# Fitting a minibinder to a phage XkdN-like protein

The binder covered a patch of the phage XkdN-like protein where helices present hydrophobic side chains, flanked by lysines and loops rich in acidic residues.

Target sequence: MDNKKEMVTIEDILRRKEYFAKKSEETKQLYIPSLDGNIEISKPDRMLCLDAIEMEDAVEGDKYFVYEIVKSPNLKSEKLHAEFGCKDNPLDIVDVLKDNPLDIVDVLFEAGEITDIVKIATKFAGFGVVEEIEDLKN

Starting binder, 91 residues: SEEAFEEILEALEEAREEVVEAAEEERRRARRRGVQRRPAVTFEAAGRRLELKQELSGLVGLRVLDTPVYLFFLDDDREAFRRAAREVARR

Backbone model:
Amino acid sequence: MDNKKEMVTIEDILRRKEYFAKKSEETKQLYIPSLDGNIEISKPDRMLCLDAIEMEDAVEGDKYFVYEIVKSPNLKSEKLHAEFGCKDNPLDIVDVLKDNPLDIVDVLFEAGEITDIVKIATKFAGFGVVEEIEDLKN
Amino acid sequence: SEEAFEEILEALEEAREEVVEAAEEERRRARRRGVQRRPAVTFEAAGRRLELKQELSGLVGLRVLDTPVYLFFLDDDREAFRRAAREVARR
Repeated sequence: MDNKKEMVTIEDILRRKEYFAKKSEETKQLYIPSLDGNIEISKPDRMLCLDAIEMEDAVEGDKYFVYEIVKSPNLKSEKLHAEFGCKDNPLDIVDVLKDNPLDIVDVLFEAGEITDIVKIATKFAGFGVVEEIEDLKN
Repeated sequence: SEEAFEEILEALEEAREEVVEAAEEERRRARRRGVQRRPAVTFEAAGRRLELKQELSGLVGLRVLDTPVYLFFLDDDREAFRRAAREVARR
């Protein structure tokens, strides 16, 4: 609709130098119903997206994606994994979380929440927001 | 051309429905088998060979086969589908 946007110049970029220096550190908070609380996610980068996509099992890809982007709570916490990964844990016949740390994502989040986190995060990373200006030579 | 765009868009919308349904079925099947594969639909439209694939939950990838063209977008973003069809039509 609005084709009145102007070309971005180097001066425009330099006016926002602090933003560009810090944009990779940008985070977003999400309310998670099953936890009755908020988590904090980072903005996924291209390499993370590609790594998750390359995983053969789609479920593992989603879990890896979530595992890497959730910054609070720390899903990589040794205390967390010890509590859910020991042999006394009824969900762990073999030390499963130790062998596959991504399973902590299934322990903490409902399947629908994992899906929603992935969707919000990919939008946060900028998928689907860039618009191409159509050729108006008609 | 506008004809190529319309043809690609129609085919892409059909492929989207097919991929979404296939992903649901794959999820049900994987509960018994353990591995959930990523469904993909290959199709032709306006002389292009295309593949739409579920990449992450809610994210699809569209490839123009035998080229380096590979577009990502949300599977519920109708404007993104229109933009993708227009980009493919230009190639």

On the target, A52, I53, F65, V118 and F127 offered nonpolar surface, with acidic loops around D57 and E132. The binder met them with strands, loops and its second helix. Each trial mutated the current lead, initially this starting binder. All structures and effects on binding were computed, and none was tested experimentally.

## Trial 1: L56Y

L56Y was predicted to be harmful. Leucine, on the binder's second strand, had rested against target A52, I53, F65 and V118. Tyrosine gained a hydrogen bond to target T122 but lost F65, while binder R38 let go of target I53. The larger ring probably fitted this hydrophobic site less well.

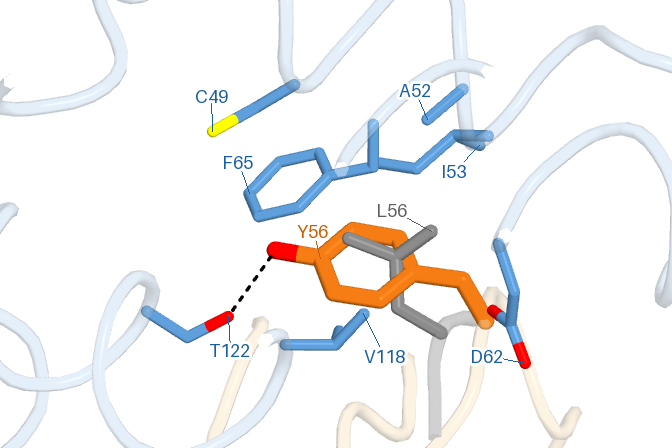
L56Y near target I53, F65 and T122, with the old side chain gray, the new one orange and target residues blue. Dashes in these pictures mark polar contacts in a single prediction; the text follows the consensus of the predictions, so the two can differ.

## Trial 2: A23Q+L74P

The modelled interface improved with A23Q+L74P, which became the current lead. Position 23, in the binder's first helix, made no lasting target contact either way. On the fourth strand, proline settled against target K123, which leucine had only grazed, and binder L59 gained target T122. Closer packing may explain the gain, but neither mutation was tested alone.

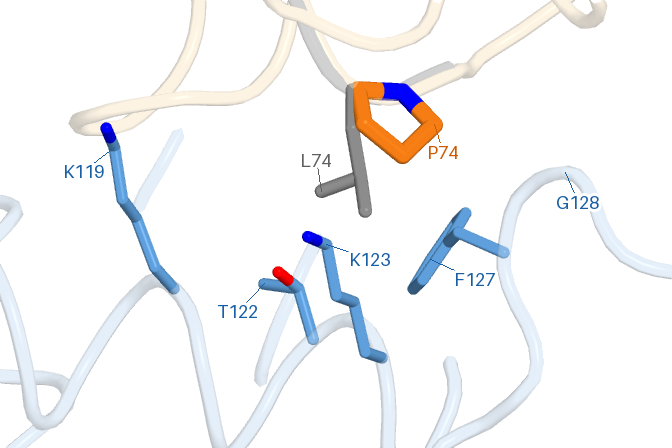
L74P beside target T122, K123 and F127.

## Trial 3: S57H

With S57H, the modelled interface deteriorated sharply. This binder loop serine had hydrogen-bonded to target D62 through backbone and side chain, and touched T115 and V118. Histidine kept the backbone bond and T115 but lost the rest, suggesting too little room for a ring.

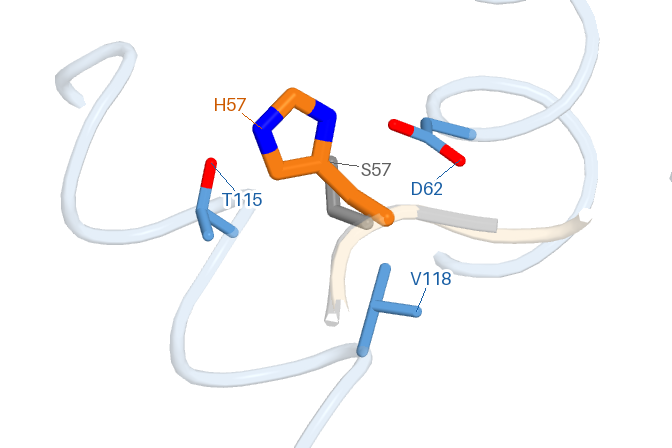
S57H with target D62, T115 and V118.

## Trial 4: Q36V+S57Y

The pair Q36V+S57Y was predicted to be harmful. In the binder loop, valine preserved glutamine's backbone bonds to target D57 and A58 and its packing on A58 and V59. Tyrosine, like histidine before it, lost target V118 and the side-chain bond to D62. Bulk at 57 was the likelier culprit, though the effects were not separated.

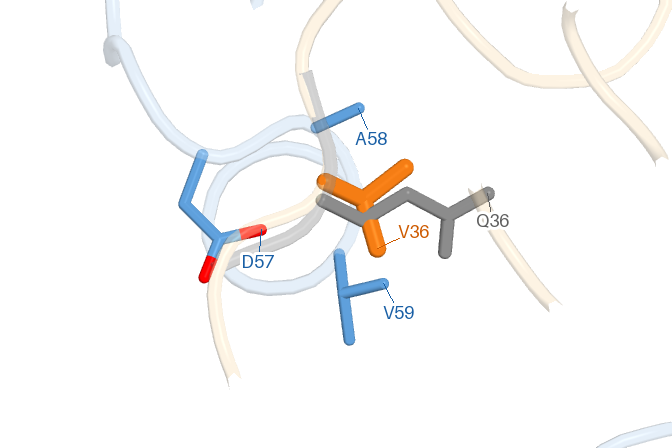
Q36V beside target D57, A58 and V59.

## Trial 5: L56K

L56K was predicted to be very harmful, and no reliable bound arrangement emerged. Leucine had sat among target A52, I53, F65 and V118, where burying a charged amine would presumably be costly.

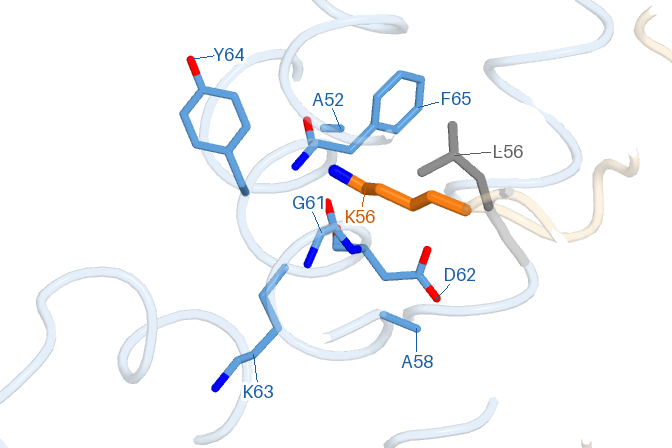
L56K laid onto the earlier design's pose, near target A52, D62 and F65.

## Trial 6: Q36H+R86N

Q36H+R86N appeared harmless in the model, with no real gain, so the current lead stayed. Histidine kept the backbone bonds and added a side-chain hydrogen bond to target D57, but stopped packing on A58. On the binder's second helix, asparagine merely brushed target E132, as arginine had.

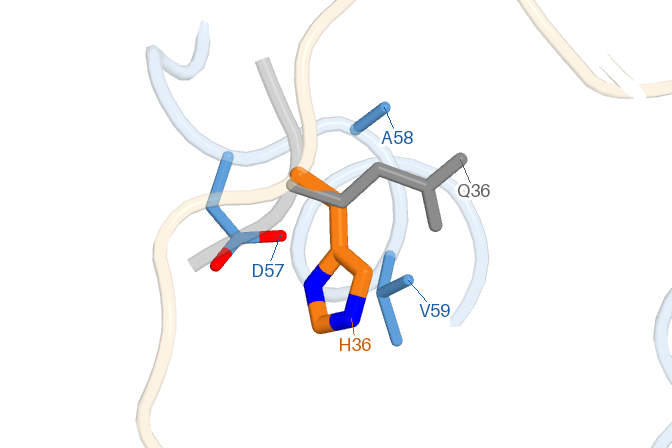
Q36H with target D57, A58 and V59.

## Trial 7: Q36M

Q36M improved the modelled interface and was carried forward. Methionine retained the backbone bonds to target D57 and A58 and packed on V59, though no longer on A58. Next door, binder R37 formed a salt bridge with target E56. A flexible nonpolar chain may suit V59, but the contacts did not fully explain the gain.

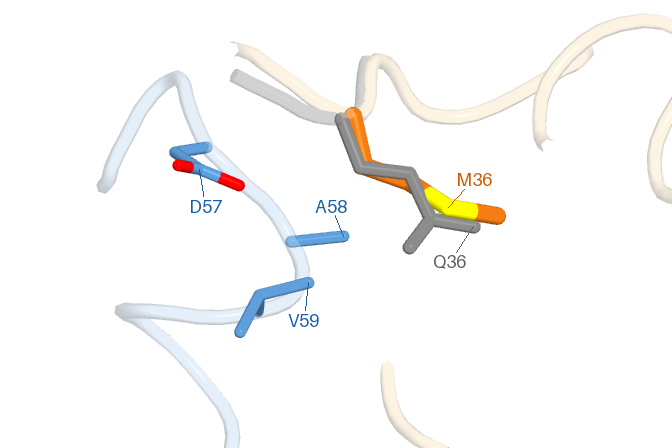
Q36M next to target D57, A58 and V59.

## Trial 8: R38S+Y70F

The prediction for R38S+Y70F was strongly harmful, leaving no dependable placement of the binder. Its loop residue R38 had hydrogen-bonded to the backbone of target A52, I53, M55 and E56, whereas Y70, on the fourth strand, had hardly touched target R46. Serine's short reach was the more plausible cause, although Y70F may have contributed.

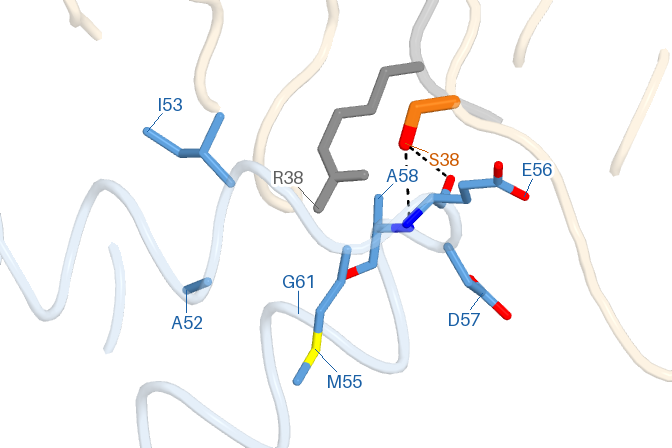
R38S with target A52, I53, M55 and E56.

## Trial 9: F73K

After F73K, the modelled interface deteriorated severely, with no credible docking. This phenylalanine on the binder's fourth strand had only skimmed target F127 and G128, so direct contacts did not explain the result. It may have supported the binder's own fold.

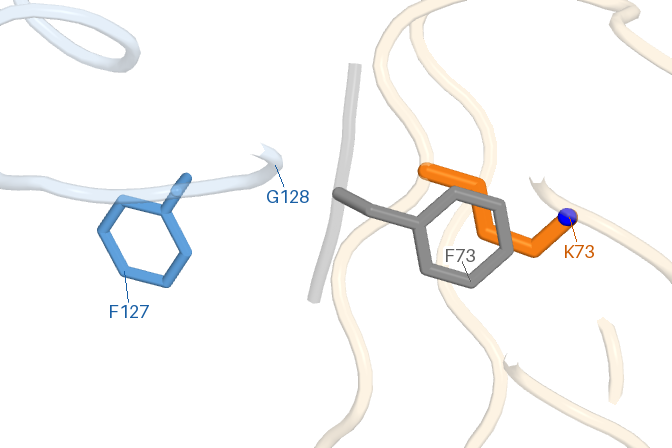
F73K near target F127 and G128.

## Trial 10: E55M+R83Y

E55M+R83Y was predicted to be harmless but no advance, and was not kept. On the binder's second strand, methionine leaned on target I53 as glutamate had. On its second helix, tyrosine packed on target V130, replacing arginine's bonds to the G128 and V130 backbone and its packing on V129 and E131. The changes may have offset each other.

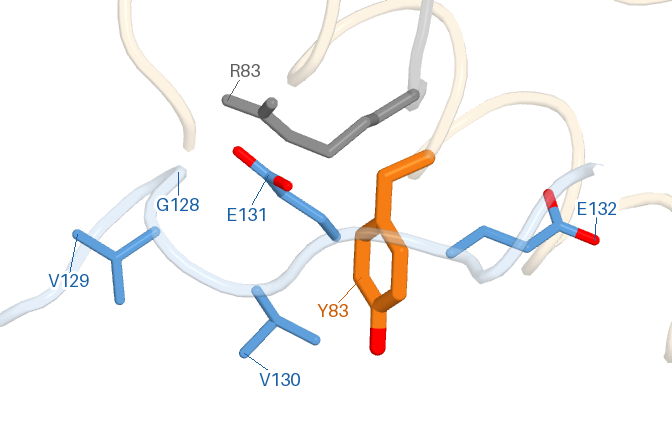
R83Y along target G128, V129, V130 and E131.

## Trial 11: L56H

L56H was predicted to do great harm, and the binder could not be placed with confidence. Leucine had been touching target I53 and F65. After tyrosine and lysine, this result reinforced the inference that the site preferred an aliphatic side chain without polar groups.

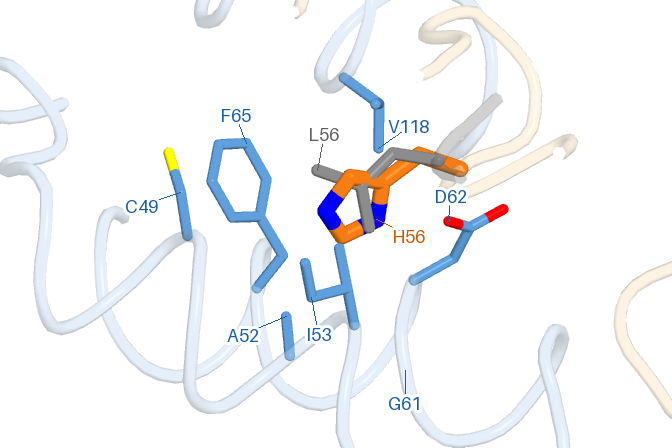
L56H among target I53, F65 and V118.

## Trial 12: P74W

The modelled interface deteriorated with P74W. Where proline had packed only on target K123, tryptophan also reached T122, F127 and G128 and hydrogen-bonded to T122. However, binder R83 lost target V129 and V130, and binder D76 switched its salt bridge from target K123 to K119. The large ring perhaps gained contacts at its neighbours' expense.

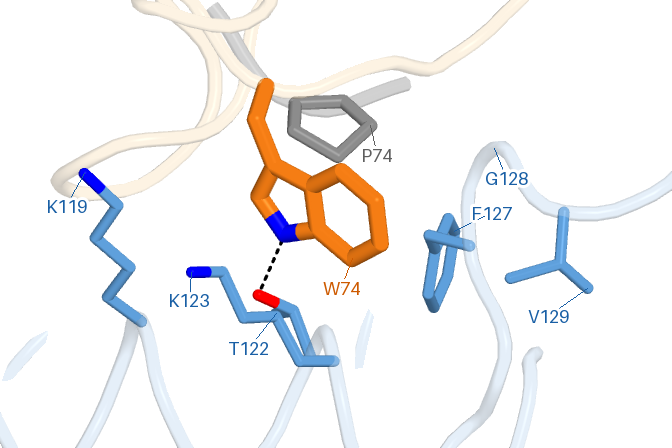
P74W against target T122, K123, F127 and G128.

## Trial 13: R86Q

R86Q proved harmless in the prediction and left the current lead in place. The binder's arginine had packed on target E132 and formed a salt bridge with E134, while glutamine scarcely reached E132. That bridge apparently contributed little, as is common for pairs exposed to water.

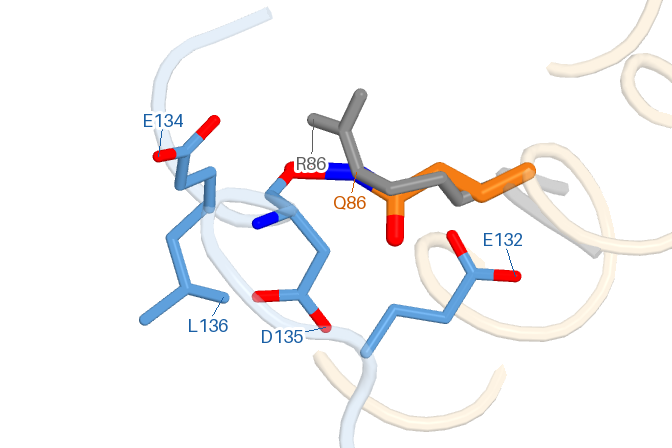
R86Q near target E132 and E134.

## Trial 14: S57A

S57A was predicted to be helpful and joined the current lead. Alanine gave up the side-chain bond to target D62 but kept the backbone bond and the packing on T115 and V118, while binder L56 gained target C49. The hydroxyl was thus dispensable, which pointed to size as the problem with histidine and tyrosine.

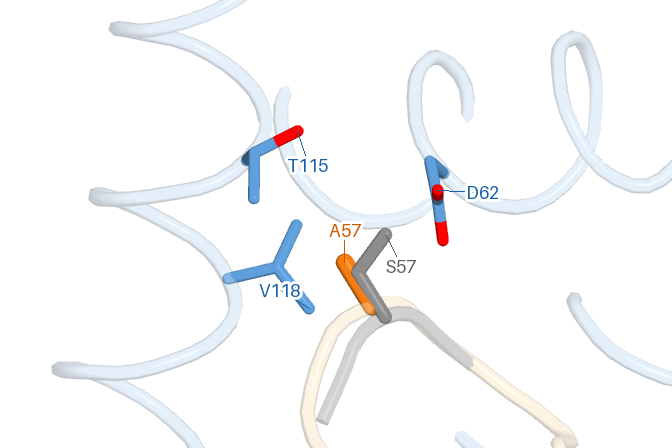
S57A beside target D62, T115 and V118.

## Trial 15: R38S+G58E

Under R38S+G58E, the modelled interface deteriorated drastically, and no trustworthy complex was found. Serine again replaced the arginine that had gripped the backbone of target A52, I53 and M55. Glutamate replaced a binder loop glycine in faint contact with target K119. Either mutation, or both, could have been responsible.

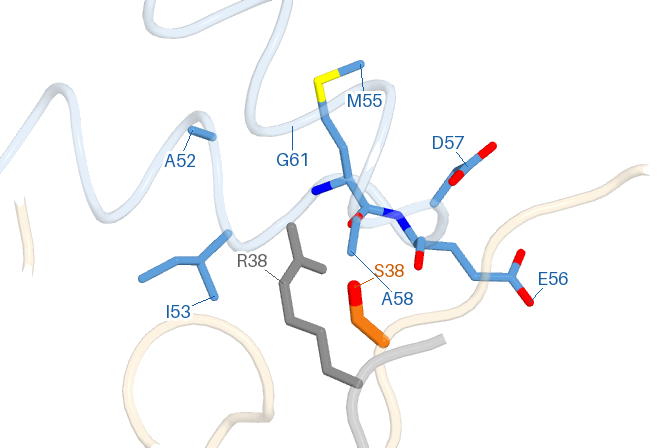
R38S laid onto the earlier design's pose, near target A52, I53 and M55.

## Trial 16: R38H

R38H alone was predicted to be highly harmful. Histidine kept the bond to the target M55 backbone and the packing on A58, but lost A52 and I53. Arginine's length and spread of hydrogen-bond donors seemed necessary to span the backbone carbonyls at the end of this target helix.

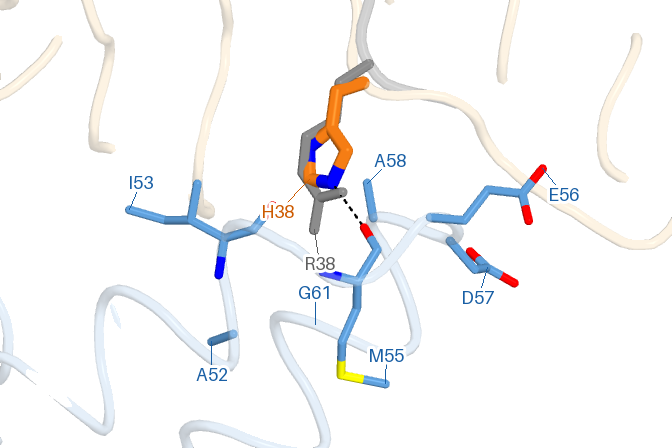
R38H facing target A52, I53, M55 and A58.

## Trial 17: G58Q

G58Q made the modelled interface deteriorate. Glutamine packed on target K119, which glycine had hardly reached, but binder L56 lost target C49 and binder Y70 lost its backbone bond to target R46. Despite new polar contacts elsewhere, the loop may have needed glycine's backbone freedom to seat the strands.

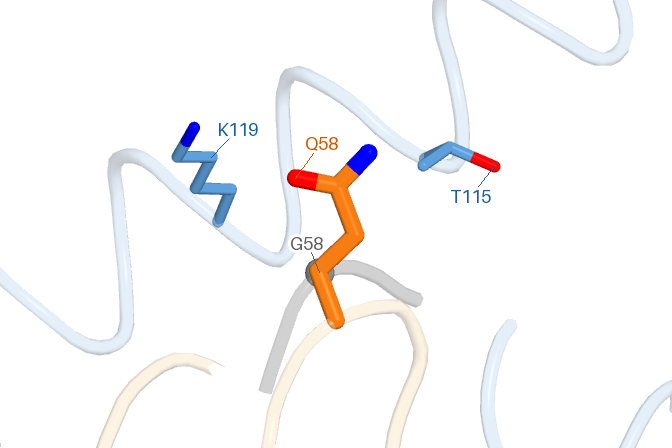
G58Q beside target T115 and K119.

## Trial 18: E87R

E87R was predicted to be helpful and was kept. On the binder's second helix, glutamate had sat close to the like charge of target E132. Arginine packed on that residue instead, and binder R90 gained a hydrogen bond to the target I133 backbone, though binder R83 lost a salt bridge to target E131. Relief of repulsion was the likely benefit.

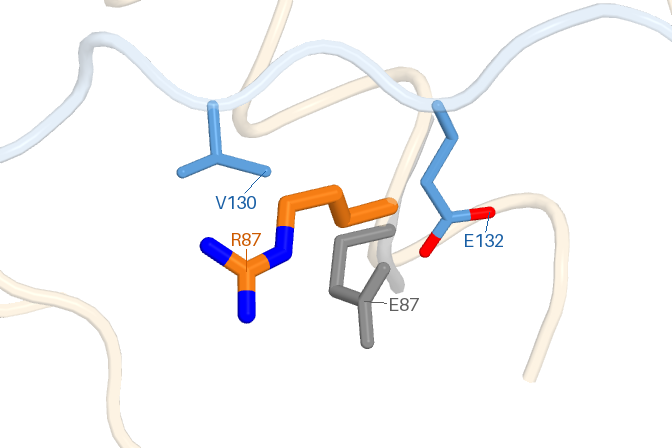
E87R near target V130 and E132.

## What this target wants from a binder

The best design carried A23Q+Q36M+S57A+L74P+E87R. Its modelled interface was confident and greatly improved over the start.

Final binder: SEEAFEEILEALEEAREEVVEAQEEERRRARRRGVMRRPAVTFEAAGRRLELKQELAGLVGLRVLDTPVYLFFPDDDREAFRRAARRVARR

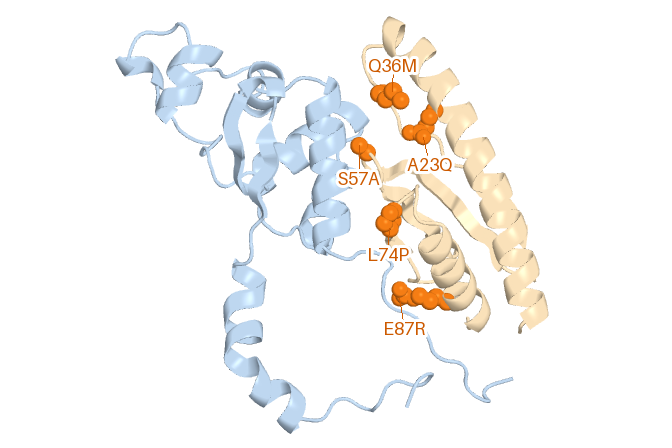
The final complex, with the target pale blue, the binder pale orange and side chains that differ from the start as orange spheres.

The predictions favored arginine at binder position 38, bonding to the backbone of target A52, I53 and M55, and leucine at 56, against target C49, I53 and F65. Binder L59 and F72 extended the nonpolar contact to target F127, though neither was varied. Small residues suited the binder loop at 57 and 58, with alanine and glycine preferred. Methionine was favored at 36, beside target V59, and compact proline did better than tryptophan at 74. Facing the target's acidic loop around E132, arginine was preferred to glutamate at binder position 87, while 86 tolerated neutral residues.

The models argued against shortening binder R38, placing polar or charged groups at 56, enlarging 57, 58 or 74, and putting lysine at 73. Extra contacts at a mutated position did not by themselves ensure better predicted binding.